Designing a minibinder for an AMMECR1 domain-containing protein

The target is an AMMECR1 domain-containing protein from Nitrospinota.

Target sequence: MRMETHPYVKLAIQAVRHFLAEGKPLACPSPIPDGMDRQSGAFVSIKKKKNLELRGCIGTVTPNQDNLANEIIHNAVSAATRDPRFKAITSNELKSLQFSVDVLTPLEPIDSADQLNPQRYGLSVKYKGMQGILLPDLEGIDTVQRQIDLCLKKGDIPKNAPYEMHRFEVERYH

Starting binder sequence: MTKKEKLLLGLVLDFAVNGNDDGDVYPGINSENEDEEAALYGKAKKAYKEYRKKYSREELEKMFDEYMKQ

Co-folded model of the target and the binder:
């Protein structure tokens, strides 16, 4: 059964289509759409419709833009054209691609691993300007200790350092 | 340069383009390569800090643009 595309995802697709056609970023909608007049981290993920293989994924945990609409616009273009793992997406490809948008809650400090759940919470670890981040509900990351270990490795942070932990939640839109 | 070395360079330059000064990271990795990919991101993050001692963010962005052409 086919679901209607969420407005956040429609904006991401429009941003990529506009950038590929015009070579310039899509302007922030005016007035700012419902739910987007707030600052939030966001990830834009692009996959091939045929086999669900990843084609691009760029995002921010700490927001870089004044509002969520601009965050989605910038991260969509980056996922499509500035992911170093892949060649830039072309206009002809767009029809074969599906998009999703993850919107993050603000980072919440925690002081115990007991406050984590790898399926529910993403994790940020930080020490001396180094940071590692993992989104929640990642395949193969089933334990808190595994989530912490991988997060530290991504940030190049020693396991015995007095690192800070923050948790967050993600709502994924299709 | 090997494929892994090229990807490492791309990830280093990517922090200038797609990250903030605190260095946001890409989302998850497939389950079979999680440890190796995490280590690669950690290497890239560390190297990015060294690059920023020599190059401005704008210079690294130009280097990234050249990287993406290849």
């Amino acid at each position: 059964m086919r679901m209607e595309t969420h407005p956040y995802v429609k904006l991401a697709i429009q941003a990529v289509r506009h950038f590929l056609a015009e070579g310039k970023p899509l302007a922030c909608p005016s007035p700012i759409p419902d739910g987007m007049d707030r600052q939030s981290g966001a990830f834009v993920s692009i996959k091939k419709k045929k086999n669900l293989e990843l084609r691009g994924c760029i995002g921010t945990v700490t927001p870089n833009q004044d509002n969520l609409a601009n965050e989605i616009i910038h991260n969509a273009v980056s996922a499509a054209t500035r992911d170093p793992r892949f060649k830039a997406i072309t206009s002809n490809e767009l029809k074969s691609l599906q998009f999703s948008v993850d919107v993050l809650t603000p980072l919440e400090p925690i002081d115990s691993a007991d406050q984590l759940n790898p399926q529910r919470y993403g994790l940020s670890v930080k020490y001396k300007g180094m940071q590692g981040i993992l989104l929640p509900d990642l395949e193969g990351i089933d334990t808190v200790q595994r989530q912490i270990d991988l997060c530290l490795k991504k940030g190049d942070i020693p396991k015995n350092a007095p690192y800070e932990m923050h948790r967050f939640e993600v709502e994924r839109y299709h | 340069m090997t494929k892994k070395e090229k990807l490492l360079l791309g990830l280093v330059l990517d922090f200038a383009v797609n990250g903030n000064d605190d260095g946001d990271v890409y989302p998850g990795i497939n389950s079979e390569n999680e440890d190796e990919e995490a280590a690669l991101y950690g290497k890239a993050k560390k190297a990015y800090k060294e690059y920023r001692k020599k190059y401005s963010r704008e210079e690294l962005e130009k280097m990234f643009d050249e990287y993406m052409k290849q």

All structures and outcomes here are computed predictions, and none has been verified by measurement.

1. Is the D65E variant predicted to bind more strongly than the starting design? Result: No, it is predicted to bind about as well. Asp65, in binder helix 3, forms a salt bridge with target Arg82, whereas the longer glutamate finds no lasting partner. The bridge therefore seems to contribute little. The starting design remains the incumbent, the best design so far.

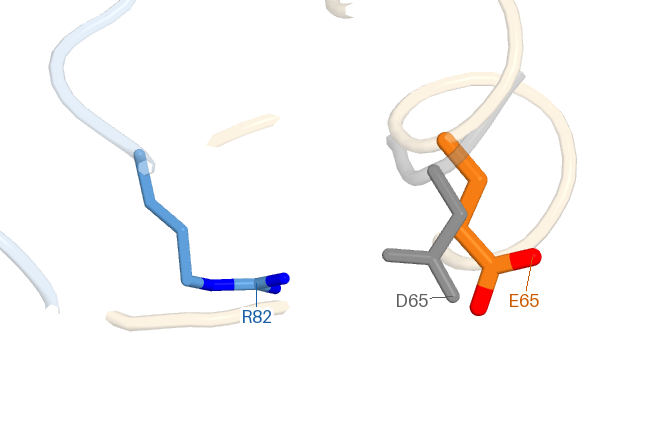
D65E beside target Arg82, with the old side chain in gray, the new one in orange and the target in blue. The close-ups each come from a single predicted structure, whose polar contacts are dashed; some don't hold up in repeat predictions, and the text doesn't count them.

2. How would Y26F/F64Y change the interaction with the target? Result: It is predicted to weaken it. Tyr26, in the binder loop between helices 1 and 2, lies against target Ile58 and Pro84, and its backbone hydrogen-bonds to target Lys154. Phe64, in binder helix 3, rests on target Arg82 and Pro84. The variant cannot be placed reliably, and neither mutation can be blamed alone.

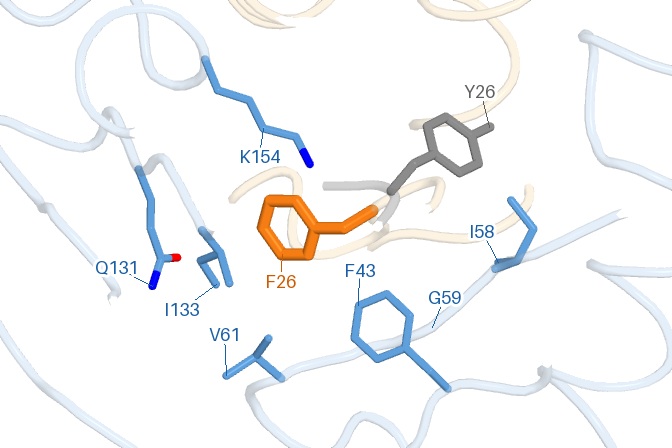
Y26F with nearby target residues, including Phe43, Ile58, Ile133 and Lys154.

3. Is Y26I/K45I expected to be a poorer binder than the incumbent? Result: Yes, a poorer one. The binder loses the ring of Tyr26 and, in helix 2, the amine of Lys45, a residue that touches target Met130 and hydrogen-bonds to the backbone of target Gln131. An isoleucine side chain cannot donate that bond, but with the new pose uncertain, the cause stays open.

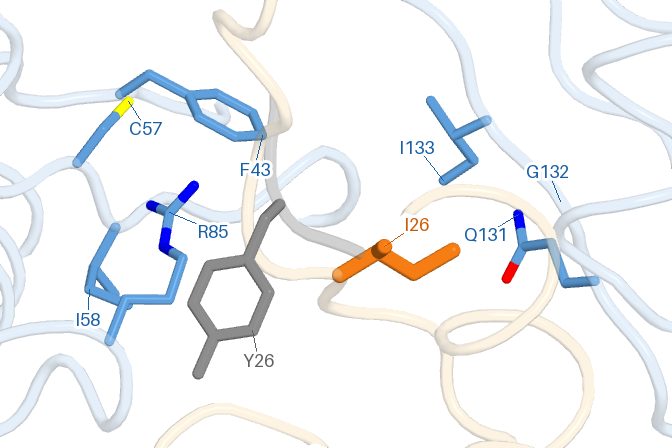
Y26I laid onto the earlier design's pose, near target Phe43, Ile58, Arg85 and Ile133.

4. Is V17G/F64W predicted to be a stronger binder? Result: No, a weaker one. Binder Val17, in helix 1, and Phe64 both lean on target Arg82. Glycine may loosen the helix and tryptophan may be too bulky, but the variant has no dependable pose, and this step does not separate the mutations.

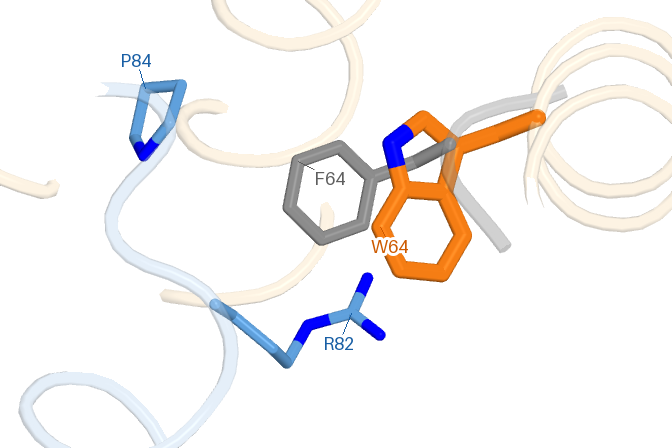
F64W beside target Arg82 and Pro84.

5. How would N18F change the interaction? Result: It is expected to weaken it. Asn18, in binder helix 1, touches target Ile58 and hydrogen-bonds to target Ser78 and the backbone of Arg82. Phenylalanine brings bulk without those polar groups, which may explain the loss, although where the variant sits is unclear.

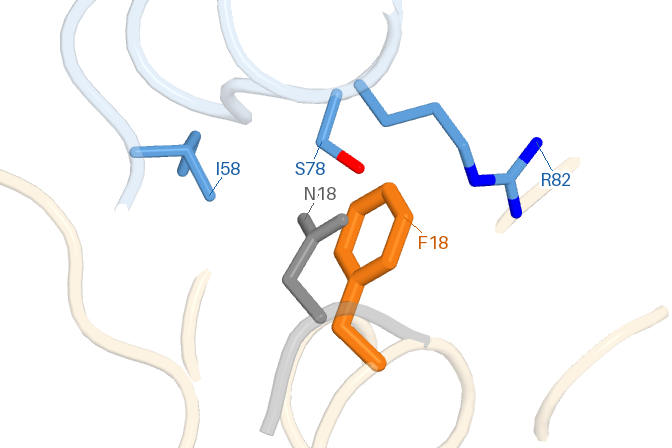
N18F among target Ile58, Ser78 and Arg82.

6. Is A38R modelled as a poorer binder than the incumbent? Result: Yes, a poorer binder. Ala38, in binder helix 2, sits against target Lys153. With arginine, no convincing binding arrangement emerges. A long, positive side chain plausibly suits neither the space nor the charge beside target Lys153 and Lys154.

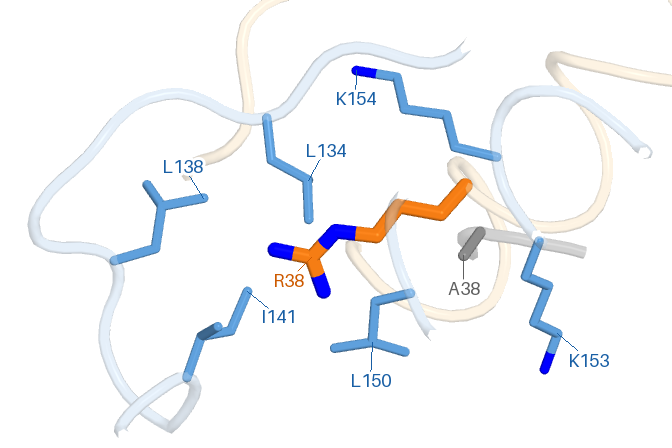
A38R with target residues including Leu150, Lys153 and Lys154.

7. Is G42N predicted to bind more strongly? Result: No, more weakly. Gly42 brings binder helix 2 close enough to target Lys154 for a hydrogen bond between their backbones. The variant's placement is uncertain, but so close an approach probably leaves little room for a side chain.

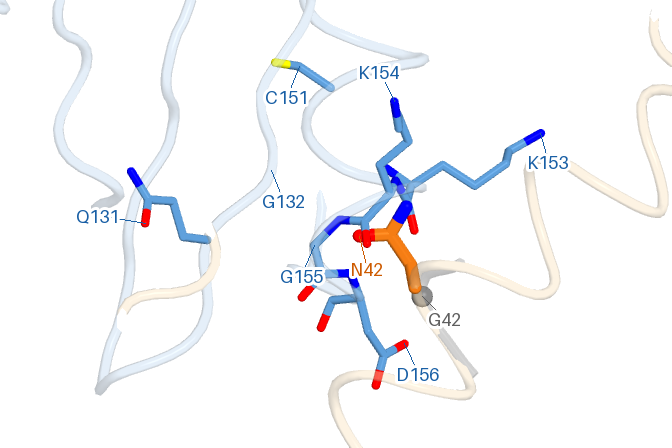
G42N laid onto the earlier design's pose, near target Lys153, Lys154, Gly155 and Asp156.

8. How would Y41N change the modelled interaction? Result: It likely wouldn't change it. Tyr41, in binder helix 2, lies along target Lys154. Asparagine hardly reaches that lysine, while binder Ala38 gains contact with it and may compensate. The ring appears dispensable, and the starting design stays the incumbent.

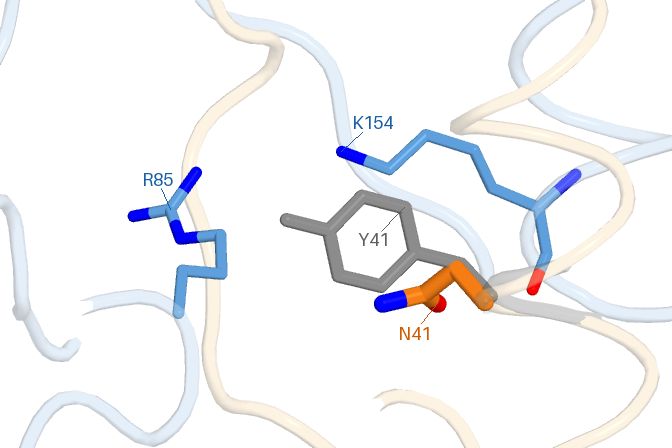
Y41N beside target Arg85 and Lys154.

9. Is E34P/D35E a poorer binder than the incumbent? Result: No, it is predicted to be a better one. At the start of binder helix 2, Glu34 touches target Gly140 and Leu150 and pairs with Arg146, while binder Asp35 forms salt bridges with target Arg146 and Lys153. Afterwards, Pro34 keeps only the Leu150 contact, and Glu35 pairs with Arg146 and also rests on Leu150. Binder Glu37 gains a salt bridge to target Arg85. Proline often suits a helix's first turn, and glutamate offers more nonpolar surface than aspartate, so either could help. Both mutations are carried forward.

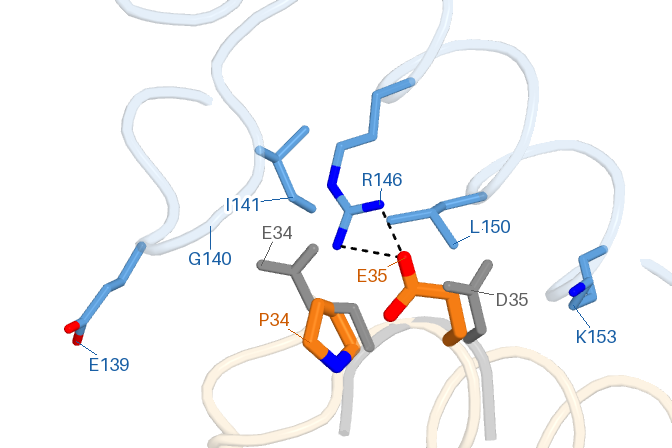
E34P/D35E with target residues including Gly140, Arg146, Leu150 and Lys153.

10. Is A39Y/G42A expected to be a stronger binder than the new incumbent? Result: No, a weaker one. In binder helix 2, Ala39 fits against target Lys153, which tyrosine only grazes. Ala42 touches target Asp156 but lacks the backbone hydrogen bond from Gly42 to target Lys154, and binder Lys45 loses contact with target Gly155. Added bulk at either position may hold the helix away.

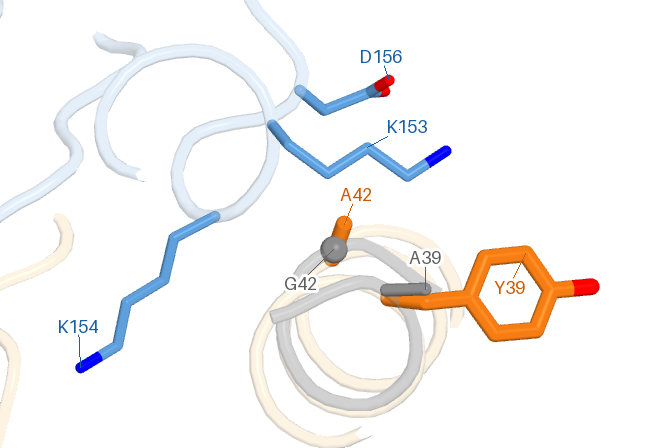
A39Y/G42A beside target Lys153, Lys154 and Asp156.

11. How would D24H change the interaction with the target? Result: It is predicted to strengthen it. Asp24, in the binder loop, only brushes target Thr60, Thr62, Asn64 and Gln131, whereas histidine settles against target Ile58. Binder Val25 and Pro27 gain backbone hydrogen bonds with target Gly59 and Leu135, respectively. A better seated loop may outweigh the contacts that lapse, those of binder Pro27, Glu35 and Glu37 with target Ile58, Leu150 and Arg85. D24H joins the incumbent.

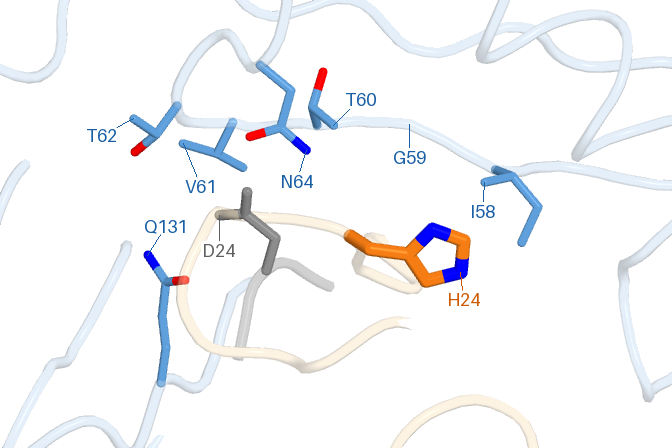
D24H with target residues including Ile58, Gly59, Thr60 and Asn64.

12. Is Y26F, as a single mutation, a poorer binder than the incumbent? Result: No, it is predicted to be equivalent. Binder Tyr26 touches target Ile58 and Pro84 and bonds through its backbone to Lys154, while phenylalanine lies on target Arg85 instead. The hydroxyl seems unnecessary. This casts suspicion on F64Y in step 2, although the surrounding design has since changed. The incumbent keeps Tyr26.

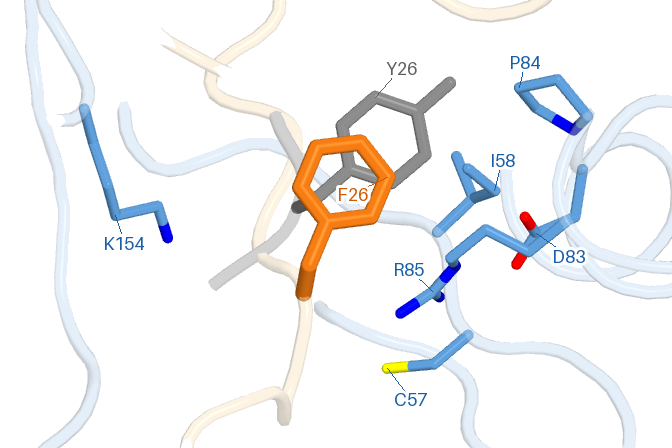
Y26F with target residues including Ile58, Pro84, Arg85 and Lys154.

13. Is N20H/A38D predicted to be a stronger binder? Result: No, a weaker one. Binder loop position 20 scarcely meets the target as either residue. At binder position 38, aspartate trades alanine's contact with target Lys153 for packing and a salt bridge with Lys154. Meanwhile, binder Pro27 and Gly28 lose backbone hydrogen bonds to target Leu135 and Lys154, and binder Pro34 leaves target Leu150. The new charge pair may disturb its neighbours, but N20H could also contribute.

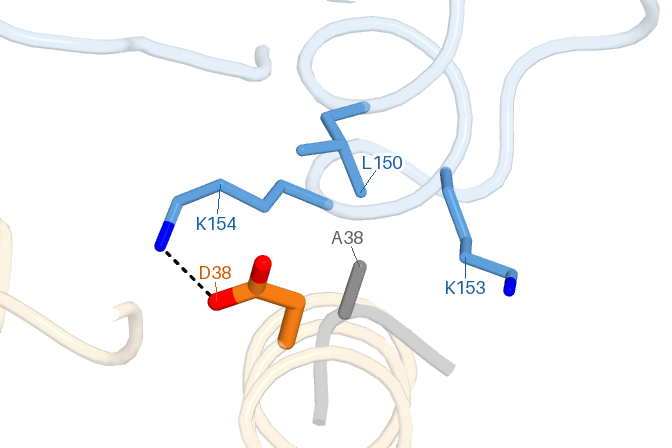
A38D beside target Leu150, Lys153 and Lys154.

14. How would G10F/P34I change the interaction? Result: It is predicted to weaken it greatly. In binder helix 1, Phe10 presses on target Pro84, which glycine hardly reaches. In helix 2, Ile34 keeps proline's contact with target Leu150 and adds Gly140. Binder Val17 and Asn18 gain contacts with target Arg82, but binder Tyr26 leaves target Ile58 and Pro84, and binder Pro27 loses its backbone bond to target Leu135. The loop may be displaced, though the contacts do not readily explain so large a drop or show which mutation causes it.

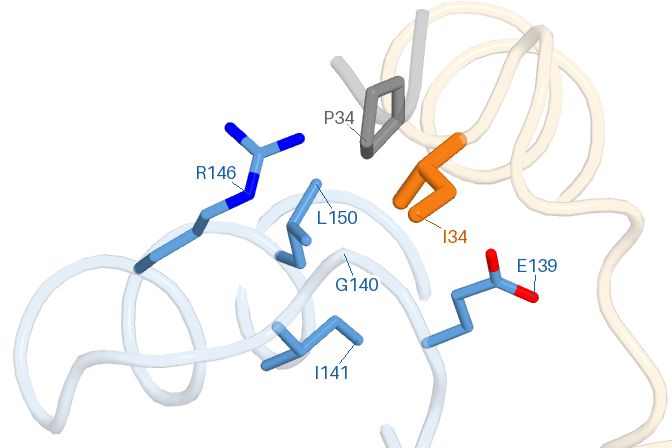
P34I with target residues including Gly140, Arg146 and Leu150.

15. Is D14F a poorer binder than the incumbent? Result: No, it is predicted to be a better one. Asp14, in binder helix 1, rests on target Pro84. Phenylalanine keeps that contact and also reaches target Ile58, taking over both from binder Tyr26. A hydrophobic ring probably suits this nonpolar patch better than a carboxylate does. Binder Pro27 replaces His24 against Ile58, and target Arg85 gains a hydrogen bond with the backbone of binder Gly28 and a salt bridge with binder Glu37. D14F is kept.

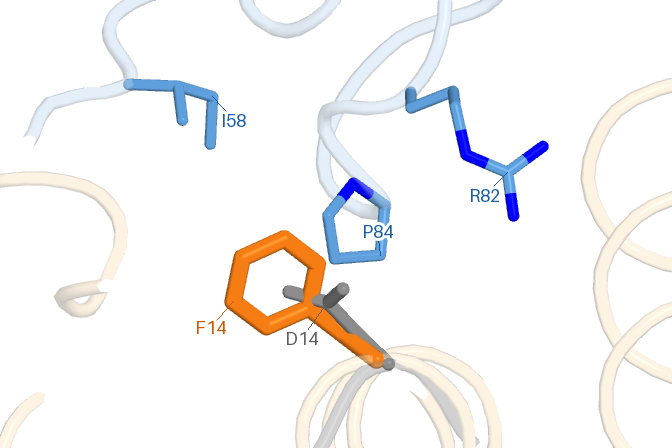
D14F among target Ile58, Arg82 and Pro84.

The best design overall carries D14F/D24H/E34P/D35E. It is predicted to bind far better than the starting design, and its interface is modelled with confidence.

Final binder sequence: MTKKEKLLLGLVLFFAVNGNDDGHVYPGINSENPEEEAALYGKAKKAYKEYRKKYSREELEKMFDEYMKQ

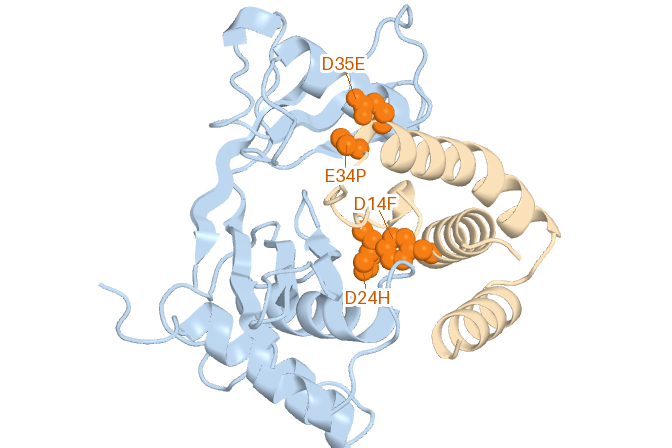
The whole final complex, with the target in pale blue, the binder in pale orange and the side chains that differ from the start as orange spheres.

For this target, the predictions favor a hydrophobic ring at binder position 14, covering target Ile58 and Pro84, and histidine over aspartate at position 24. In the final model, binder His24 hydrogen-bonds to target Asn64, and the nonpolar binder Val25 nestles against target Phe43, Val61 and Ile133. Binder Phe64, Tyr67 and Met68 supply large side chains over target Arg82 to Pro84. Pro34 and Glu35 are favored as a pair beside target Leu150, with the acidic binder residues Glu35 and Glu37 meeting target Arg146 and Arg85.

The predictions also favor small residues at binder positions 38, 39 and 42, near target Lys153 and Lys154. They argue against arginine at 38, asparagine at 42 and phenylalanine in place of the polar Asn18, and most strongly against G10F/P34I together. D65E, Y41N and Y26F each appear tolerated but bring no predicted gain.